Supplementary Note: Sequential side-chain variants of a minibinder against cytochrome c556

The target is cytochrome c556 from Alphaproteobacteria.

Target sequence: MKPFILLSILAGTLFTFSAQAGVVEDRKANFKNNVTILKAIRGQIQAGDFEAISAGAQSISSWASQMPEFFPEGSESKGALDAIWMDFDDFRAKADANKQAALKLDAAAKATDSEKIMSAVQELSGTCKSCHQSYKAN

Starting binder sequence, the first baseline: SEPLSDEDFEILWSIFETLMFTLEVKGDEEADMEALERAFVRAARAKGFSEEEAEDAFDSFVHL

Predicted starting complex, target first:
Amino acid sequence: MKPFILLSILAGTLFTFSAQAGVVEDRKANFKNNVTILKAIRGQIQAGDFEAISAGAQSISSWASQMPEFFPEGSESKGALDAIWMDFDDFRAKADANKQAALKLDAAAKATDSEKIMSAVQELSGTCKSCHQSYKAN
Amino acid sequence: SEPLSDEDFEILWSIFETLMFTLEVKGDEEADMEALERAFVRAARAKGFSEEEAEDAFDSFVHL
Repeated sequence: MKPFILLSILAGTLFTFSAQAGVVEDRKANFKNNVTILKAIRGQIQAGDFEAISAGAQSISSWASQMPEFFPEGSESKGALDAIWMDFDDFRAKADANKQAALKLDAAAKATDSEKIMSAVQELSGTCKSCHQSYKAN
Repeated sequence: SEPLSDEDFEILWSIFETLMFTLEVKGDEEADMEALERAFVRAARAKGFSEEEAEDAFDSFVHL
């Protein structure tokens, strides 16, 4: 029985990551995931699956708190305006507003209050709109 | 391409938001996103936007 030593073939080439390329793909995936979460909420209310709504709200809130870190200088993409980096403090404030709206959604879901859930979804969508209106292709 | 006017943004965002919250979700994430895009493009074209304008707007609304 031969001992099998395979560890030396996993030559991990330590690449310096191009943070800008990877970070753009990562933030796009996170924003797309938010859309997926929001689309599912009406069906989750109808099914009484308030735990799923709470989990989704927590995901949106967690992303919102990390979001500014995914916009380093030099990470421009189609649709993202240079204004993001010119007025980064406001961009962070809008990310925080999005986070706070997601926390309200989580609280409403934990209270199993469908009317408050729909109200919180409307507020959350409004914070998304505000950021897109200020910082996309304009 | 030219940036969206405030009026055009309001029209397109209203379409996007309405469809995001009313279109049936079937559980296949990729297919559901494609269905959302198709419905958005159709509605935007009915308002007079080109297919390219609608597709660009959708991409920027789904990503930043």

The structures below are predictions, and so is every verdict on binding drawn from them; nothing here was measured.

Variant 1. The swaps are F21I/E29R. In the baseline, F21 on helix 1 lies against the target's L38, V121 and S125, and its backbone hydrogen-bonds to the target's R42. E29 on helix 2 hydrogen-bonds to the target's T36 and rests against it. F21I/E29R, applied to this binder, is predicted to yield a looser binder of the target, so the baseline is unchanged. In the model, I21 keeps only V121, and R29 still touches T36 but without the hydrogen bond. Part of the cost may come from E29R, which puts a positive charge where a negative one faced a lysine-rich surface, though the pair cannot be separated here.

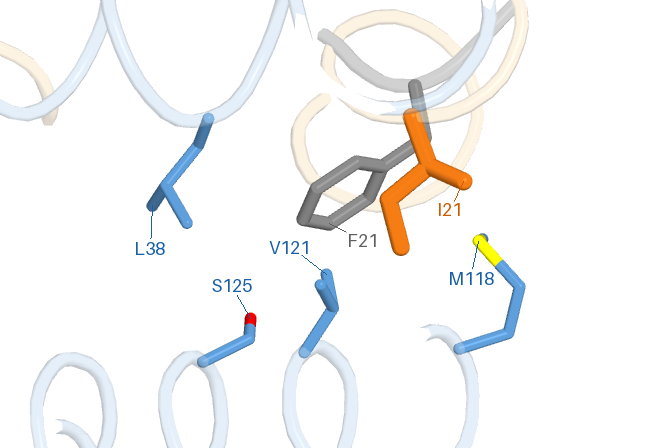
Close-up of F21I, with the old side chain in gray, the new one in orange and the target's L38, M118, V121 and S125 in blue. Each close-up shows one of several predicted models, with close polar atoms joined by dashes; some don't hold up in repeat predictions, and the text doesn't count them.

Variant 2. The swaps are F9H/L64I. F9, on helix 1, sits against the target's K129, H132 and Q133. L64, at the binder's C-terminal end, reaches the target's F31, F71, F91 and K136. Owing to F9H/L64I, the complex is expected to weaken, and the baseline stays as it was. H9 keeps K129 and Q133 but loses H132. I64 gives up F91 and gains H132. Nearby, the binder's E10 loses its hydrogen bond to Q133, and its W13 no longer rests on H132. A likely factor is that histidine is smaller and more polar than phenylalanine and so covers this patch less well, but L64I may contribute too.

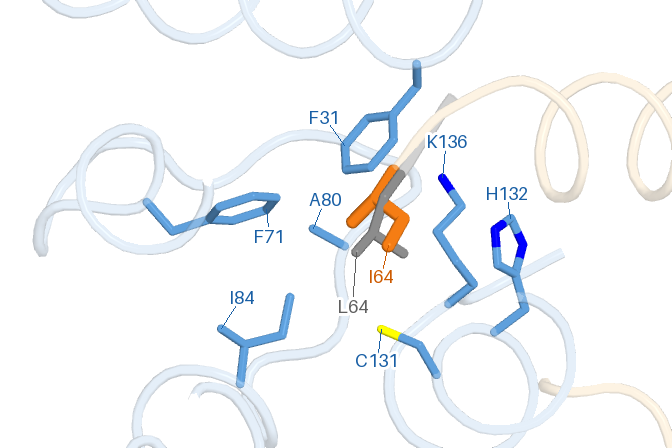
Close-up of L64I beside the target's F31, F71, A80, I84, C131, H132 and K136.

Variant 3. The swaps are E10D/W13R, both on helix 1. E10 forms a salt bridge with the target's K129 and a hydrogen bond to the target's Q133. W13 lays its broad ring over the target's C128, K129 and H132. E10D/W13R in the binder: likely a far poorer binder than the baseline, which is kept. The model gives no reliable placement for this variant, so its new contacts cannot be read. A plausible reason is that W13R trades a large aromatic surface for a positive charge next to the target's K129, while E10D also shortens the acid that pairs with that lysine.

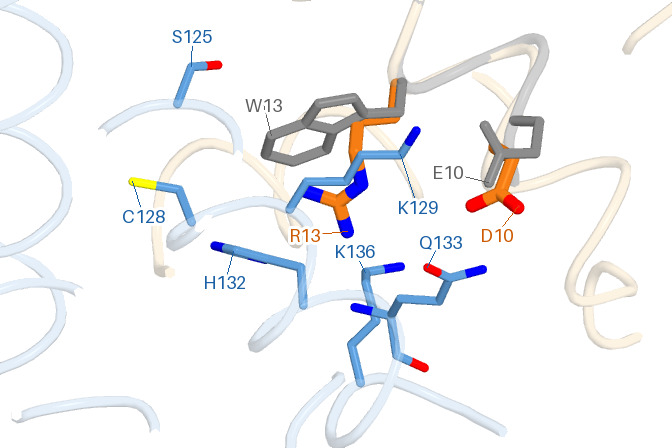
Close-up of W13R and E10D, the variant laid onto the baseline's pose, with the target's S125, C128, K129, H132, Q133 and K136.

Variant 4. The swaps are P3M/L64M. P3, in the N-terminal loop, only grazes the target's A137 and N138. L64 contacts the target's F31, F71, F91 and K136, as before. P3M/L64M, applied to this binder, is predicted to yield a tighter binder of the target, and this variant becomes the new baseline. M3 now reaches the target's L81. M64 keeps F31 and adds C131 and H132, while the binder's L36 gains contact with the target's K39. Methionine is long, flexible and nonpolar, which may let it fit an uneven greasy surface, but the pair does not show which swap matters more.

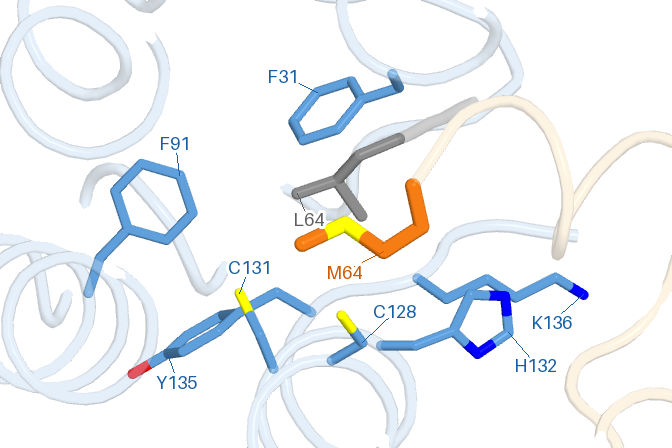
Close-up of L64M with the target's F31, F91, C128, C131, H132, Y135 and K136.

Variant 5. The swap is S60I, on helix 3. S60 hydrogen-bonds to the target's H132 through both its backbone and its side chain. Owing to S60I, the complex is expected to strengthen, and the variant is carried forward as the baseline. I60 turns to the target's K78 and G79, and the backbone hydrogen bond to H132 is now made by the neighboring F61 of the binder. The likely gain is nonpolar surface: isoleucine covers more of the target's loop than serine can, while a link to H132 survives.

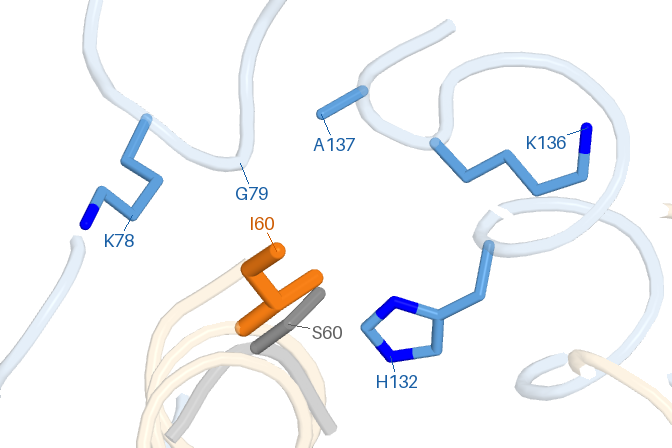
Close-up of S60I with the target's K78, G79, H132, K136 and A137.

Variant 6. The swap is H63I, near the end of helix 3. H63 rests against the target's K28 and K32. H63I in the binder: likely a far poorer binder than the baseline, which stands. I63 keeps K28 but drops K32, and the neighboring V62 loses its backbone-to-backbone hydrogen bond with K32. The binder's I60 gains a backbone hydrogen bond to the target's H132, which evidently does not make up the difference. One reading is that a polar aromatic ring suits this lysine-lined spot better than a purely aliphatic chain.

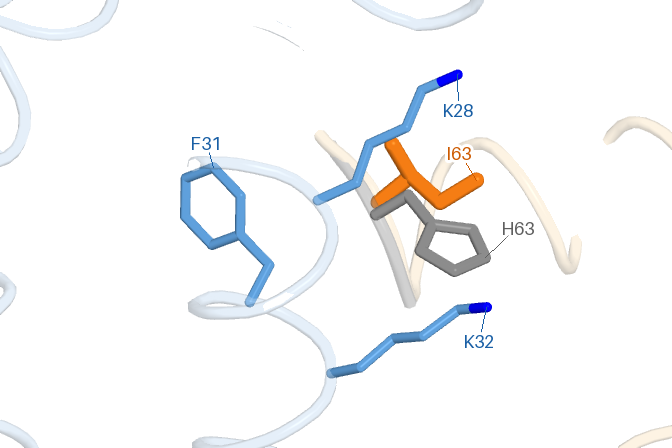
Close-up of H63I with the target's K28, F31 and K32.

Variant 7. The swaps are M33E/I60V. M33, on helix 2, lies against the target's K32 and V35. I60, on helix 3, covers the target's K78 and G79. M33E/I60V, applied to this binder, is predicted to yield a much looser binder of the target, and the baseline is retained. The modelled complex is too uncertain for its contacts to be listed. Glutamate could in principle attract K32, but it also sets a charge beside the nonpolar V35, which may be the costlier effect. I60V is a small trim of a nonpolar side chain, and its share is unknown.

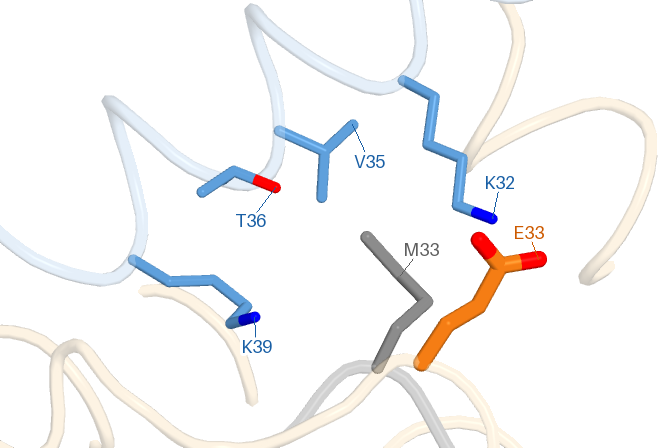
Close-up of M33E, the variant laid onto the baseline's pose, with the target's K32, V35, T36 and K39.

Variant 8. The swaps are F21L/L23M. F21 touches the target's L38, V121 and S125 and hydrogen-bonds to R42 through its backbone. L23, in the loop after helix 1, has no lasting contact with the target. Owing to F21L/L23M, the complex is expected to strengthen, and this variant becomes the baseline. L21 retains only V121, M23 still finds no steady partner, and the binder's E17 gains contact with the target's S125. The listed contacts shrink overall, so they do not explain the gain, and the two swaps cannot be told apart.

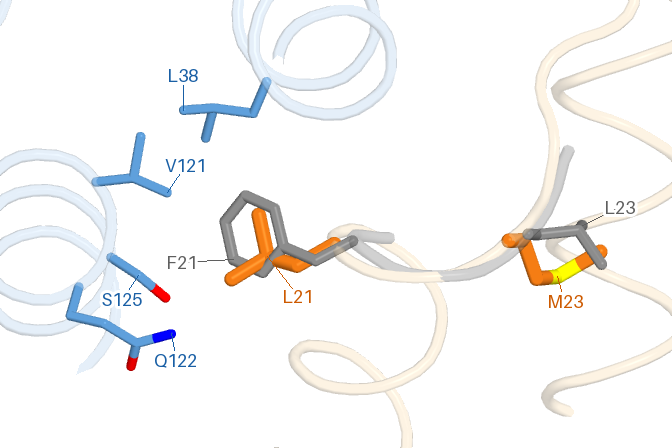
Close-up of F21L and L23M with the target's L38, V121, Q122 and S125.

Variant 9. The swap is H63V. H63 again lies against the target's K28 and K32. H63V in the binder: likely a poorer binder than the baseline, which is unchanged. V63 holds K28 and loses K32, and V62 again loses its backbone hydrogen bond with K32. Elsewhere the binder gains backbone hydrogen bonds from I60 to H132 and from M64 to S77, and M64 also reaches F71. As with isoleucine, the probable cost is the loss of histidine's polar ring beside the two lysines.

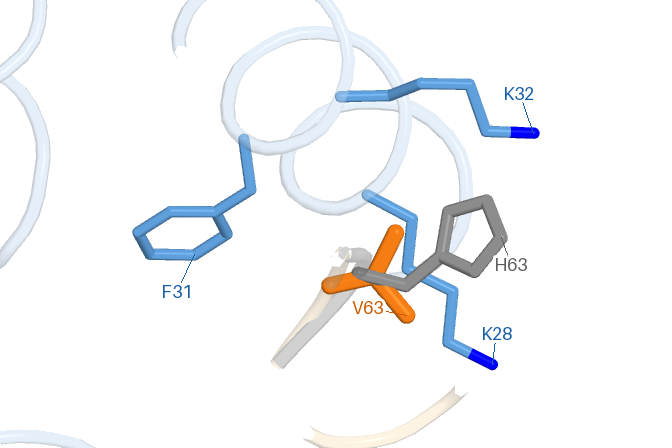
Close-up of H63V with the target's K28, F31 and K32.

Variant 10. The swaps are E2R/H63I. E2, in the N-terminal loop, makes only marginal contact with the target's A137 and N138. H63 touches K28 and K32. E2R/H63I, applied to this binder, is predicted to yield a far looser binder of the target, and the baseline holds. R2 merely brushes N138, and I63 keeps K28 alone. V62 loses its backbone hydrogen bond with K32, while M64 exchanges H132 for F91. I60 gains a backbone hydrogen bond to H132. H63I alone had a similarly large predicted cost in an earlier baseline, so it probably accounts for much of this one, with the effect of E2R left open.

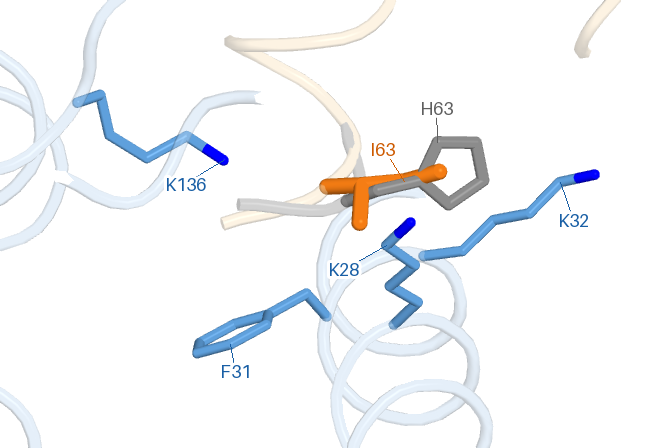
Close-up of H63I with the target's K28, F31, K32 and K136.

Variant 11. The swap is F61Q, on helix 3. F61's listed contact is a backbone hydrogen bond to the target's H132. Owing to F61Q, the complex is expected to weaken, and the baseline remains. Q61 comes only just within reach of H132, without the hydrogen bond, and the binder's F9 loses its contact with the target's K136. Because the swap replaces a large nonpolar ring with a polar chain, it may shift how this stretch of helix 3 sits.

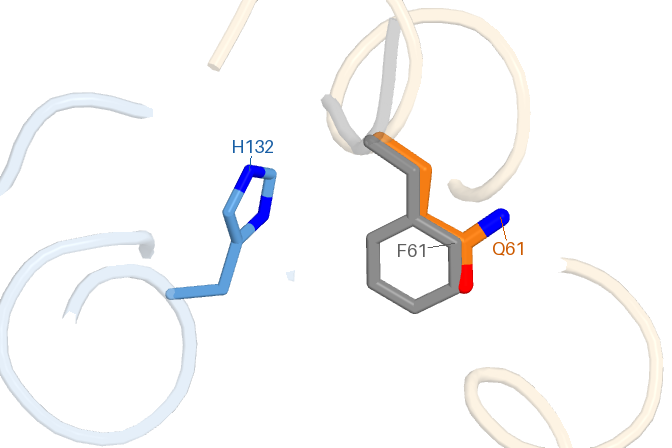
Close-up of F61Q with the target's H132.

Variant 12. The swap is V62L. V62, on helix 3, shares a backbone-to-backbone hydrogen bond with the target's K32 and lies against that residue. V62L in the binder: likely a far poorer binder than the baseline, which is kept. No dependable arrangement emerges from the model, so the new contacts are unknown. Leucine is as nonpolar as valine but larger, so crowding where the two backbones meet is a reasonable suspicion.

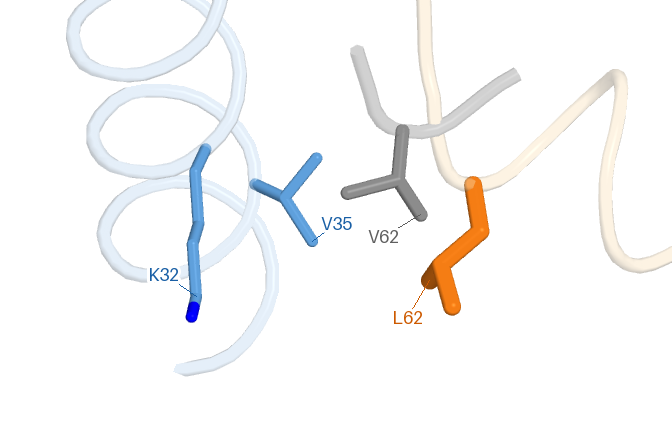
Close-up of V62L with the target's K32 and V35.

Variant 13. The swaps are T22S/F49Y. T22, at the end of helix 1, only skims the target's R42, and F49, in a loop, has no steady contact with the target. T22S/F49Y, applied to this binder, is predicted to yield a binder of the target equivalent to the baseline, which is not replaced. S22 still skims R42, and Y49 still has no partner. Both swaps are chemically mild and lie where little contact is made, which fits the result.

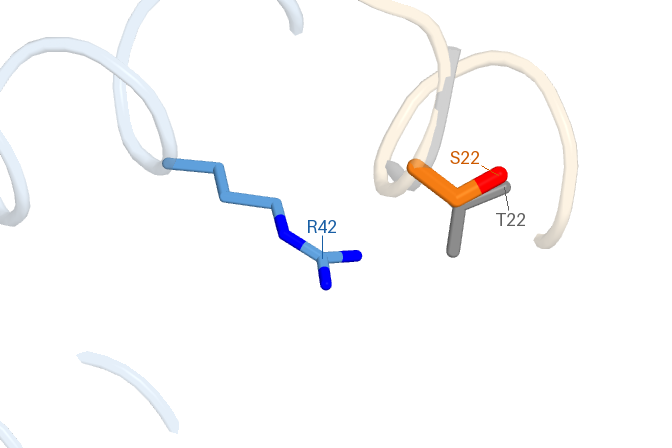
Close-up of T22S with the target's R42.

Variant 14. The swaps are S1D/D32E. S1, at the binder's N-terminus, just meets the target's N138. D32, on helix 2, hydrogen-bonds to the target's K39 through its backbone. Owing to S1D/D32E, the complex is expected to weaken, and the baseline stays. D1 has no steady contact, and E32 is left with a marginal touch on K39. Position 32 keeps its negative charge, so charge alone does not explain the drop; the lost backbone hydrogen bond may, though S1D could also play a part.

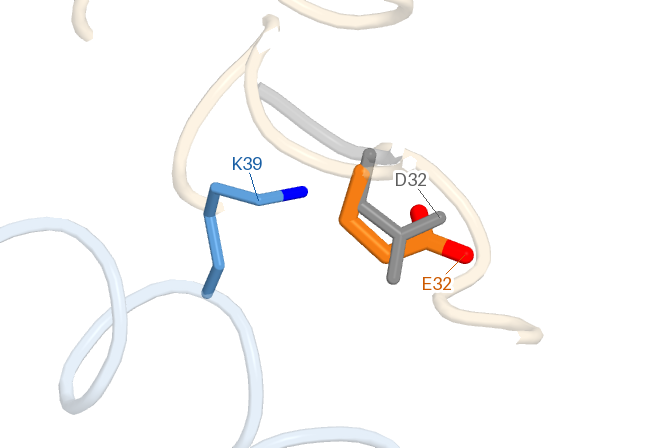
Close-up of D32E with the target's K39.

Variant 15. The swaps are L4A/E29D. L4, in the N-terminal loop, slightly touches the target's K136. E29, on helix 2, rests against the target's T36. L4A/E29D in the binder: likely a far poorer binder than the baseline, which is retained. The predicted pose is not firm enough to yield contacts. Both swaps shorten a side chain, so lost reach is a possible cause, but the size of the drop exceeds what the modest original contacts would suggest.

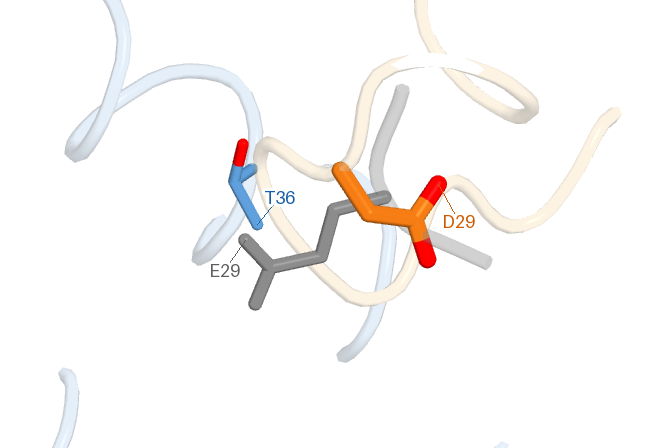
Close-up of E29D, the variant laid onto the baseline's pose, with the target's T36.

Variant 16. The swaps are L4N/V62Q. L4 makes its slight contact with the target's K136, and V62 holds K32 through a backbone-to-backbone hydrogen bond and side-chain contact. L4N/V62Q, applied to this binder, is predicted to yield a far looser binder of the target, and the baseline is unchanged. Once more the model leaves the binder's position unresolved. Each swap replaces a nonpolar side chain with a polar amide, which may suit neither site, and the two effects remain joined.

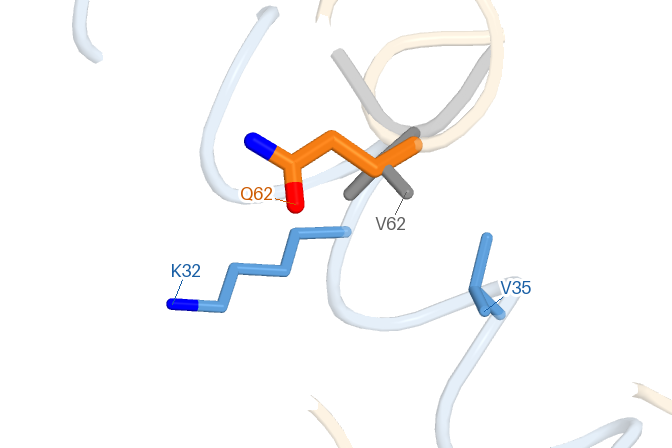
Close-up of V62Q, the variant laid onto the baseline's pose, with the target's K32 and V35.

Variant 17. The swap is M3N. In this baseline, M3 lies against the target's N138. Owing to M3N, the complex is expected to stay intact as before, with no clear change in strength, and the baseline is kept. N3 makes only light contact with A137 and N138. The methionine's contact at this outer edge therefore seems to add little, perhaps because a polar side chain is equally at ease there.

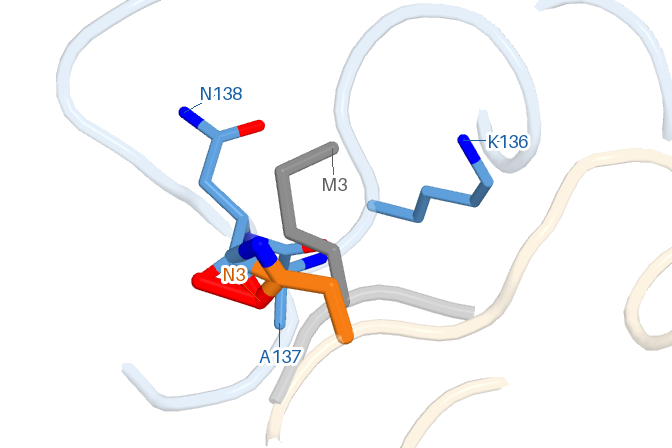
Close-up of M3N with the target's K136, A137 and N138.

Variant 18. The swaps are S1N/H63L. S1 only just meets the target's N138, while H63 touches K28 and K32. S1N/H63L in the binder: likely a far poorer binder than the baseline, which stands. N1 has no steady contact, yet L63 still reaches both lysines. The binder also gains a backbone hydrogen bond from L4 to K136 and contact between V62 and V35. Contact counts therefore do not explain the drop; the loss of histidine's polar, aromatic character may, with S1N's share unresolved.

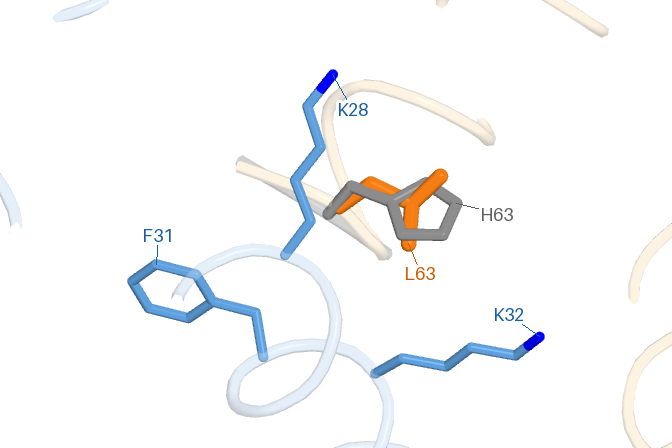
Close-up of H63L with the target's K28, F31 and K32.

The last baseline, from variant 8, is the overall best. It differs from the starting binder by P3M, F21L, L23M, S60I and L64M, and is predicted to bind far better.

Final binder sequence: SEMLSDEDFEILWSIFETLMLTMEVKGDEEADMEALERAFVRAARAKGFSEEEAEDAFDIFVHM

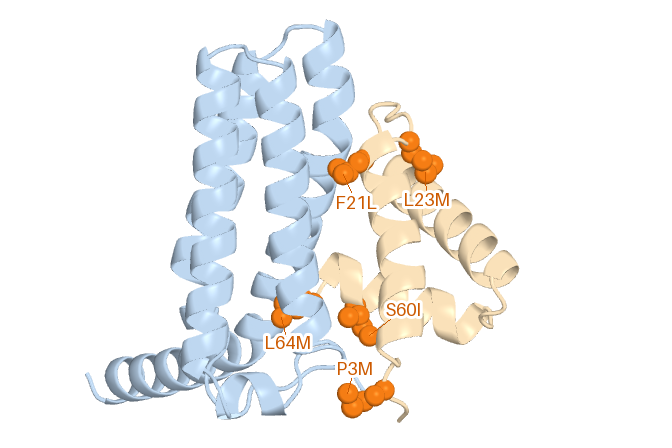
The whole final complex, with the target in pale blue, the binder in pale orange and the side chains that differ from the start shown as orange spheres.

What this target wants from a binder, as far as these predictions go, is a nonpolar and aromatic core with acids placed to meet its lysines. On helix 1, the predictions favor keeping F9 and W13 as large aromatics over the target's K129 and H132, with E10 paired to K129. The variants that changed these residues all fared worse, but always in pairs. Position 21 favors leucine over the original phenylalanine, with the doubt that L23M came along; isoleucine there fared worse, but alongside E29R.

On helix 2, M33 meets K32 and V35, and a glutamate there is best avoided, although it was tried only with I60V. E29 and D32 are best left alone: even swaps that kept the negative charge came out worse, each with a second change.

Helix 3 gives the clearest lessons. Position 60 favors isoleucine over serine. Position 61 favors phenylalanine over glutamine. Position 62 favors a compact valine, since leucine alone was predicted to cost a great deal. Position 63 favors histidine beside K28 and K32: isoleucine and valine each fared worse alone, and leucine did so together with S1N. D56, which was never varied, forms a salt bridge with K78 and is sensibly kept.

At the C-terminus, methionine at position 64 looks favorable near F31, C131 and H132, though it arrived with P3M. Position 3 tolerates asparagine as well as methionine, and the paired swaps at 22 and 49 changed little, so such edges offer freedom but little expected gain. L4 deserves more caution, because both variants that altered it were much worse, each with a second swap.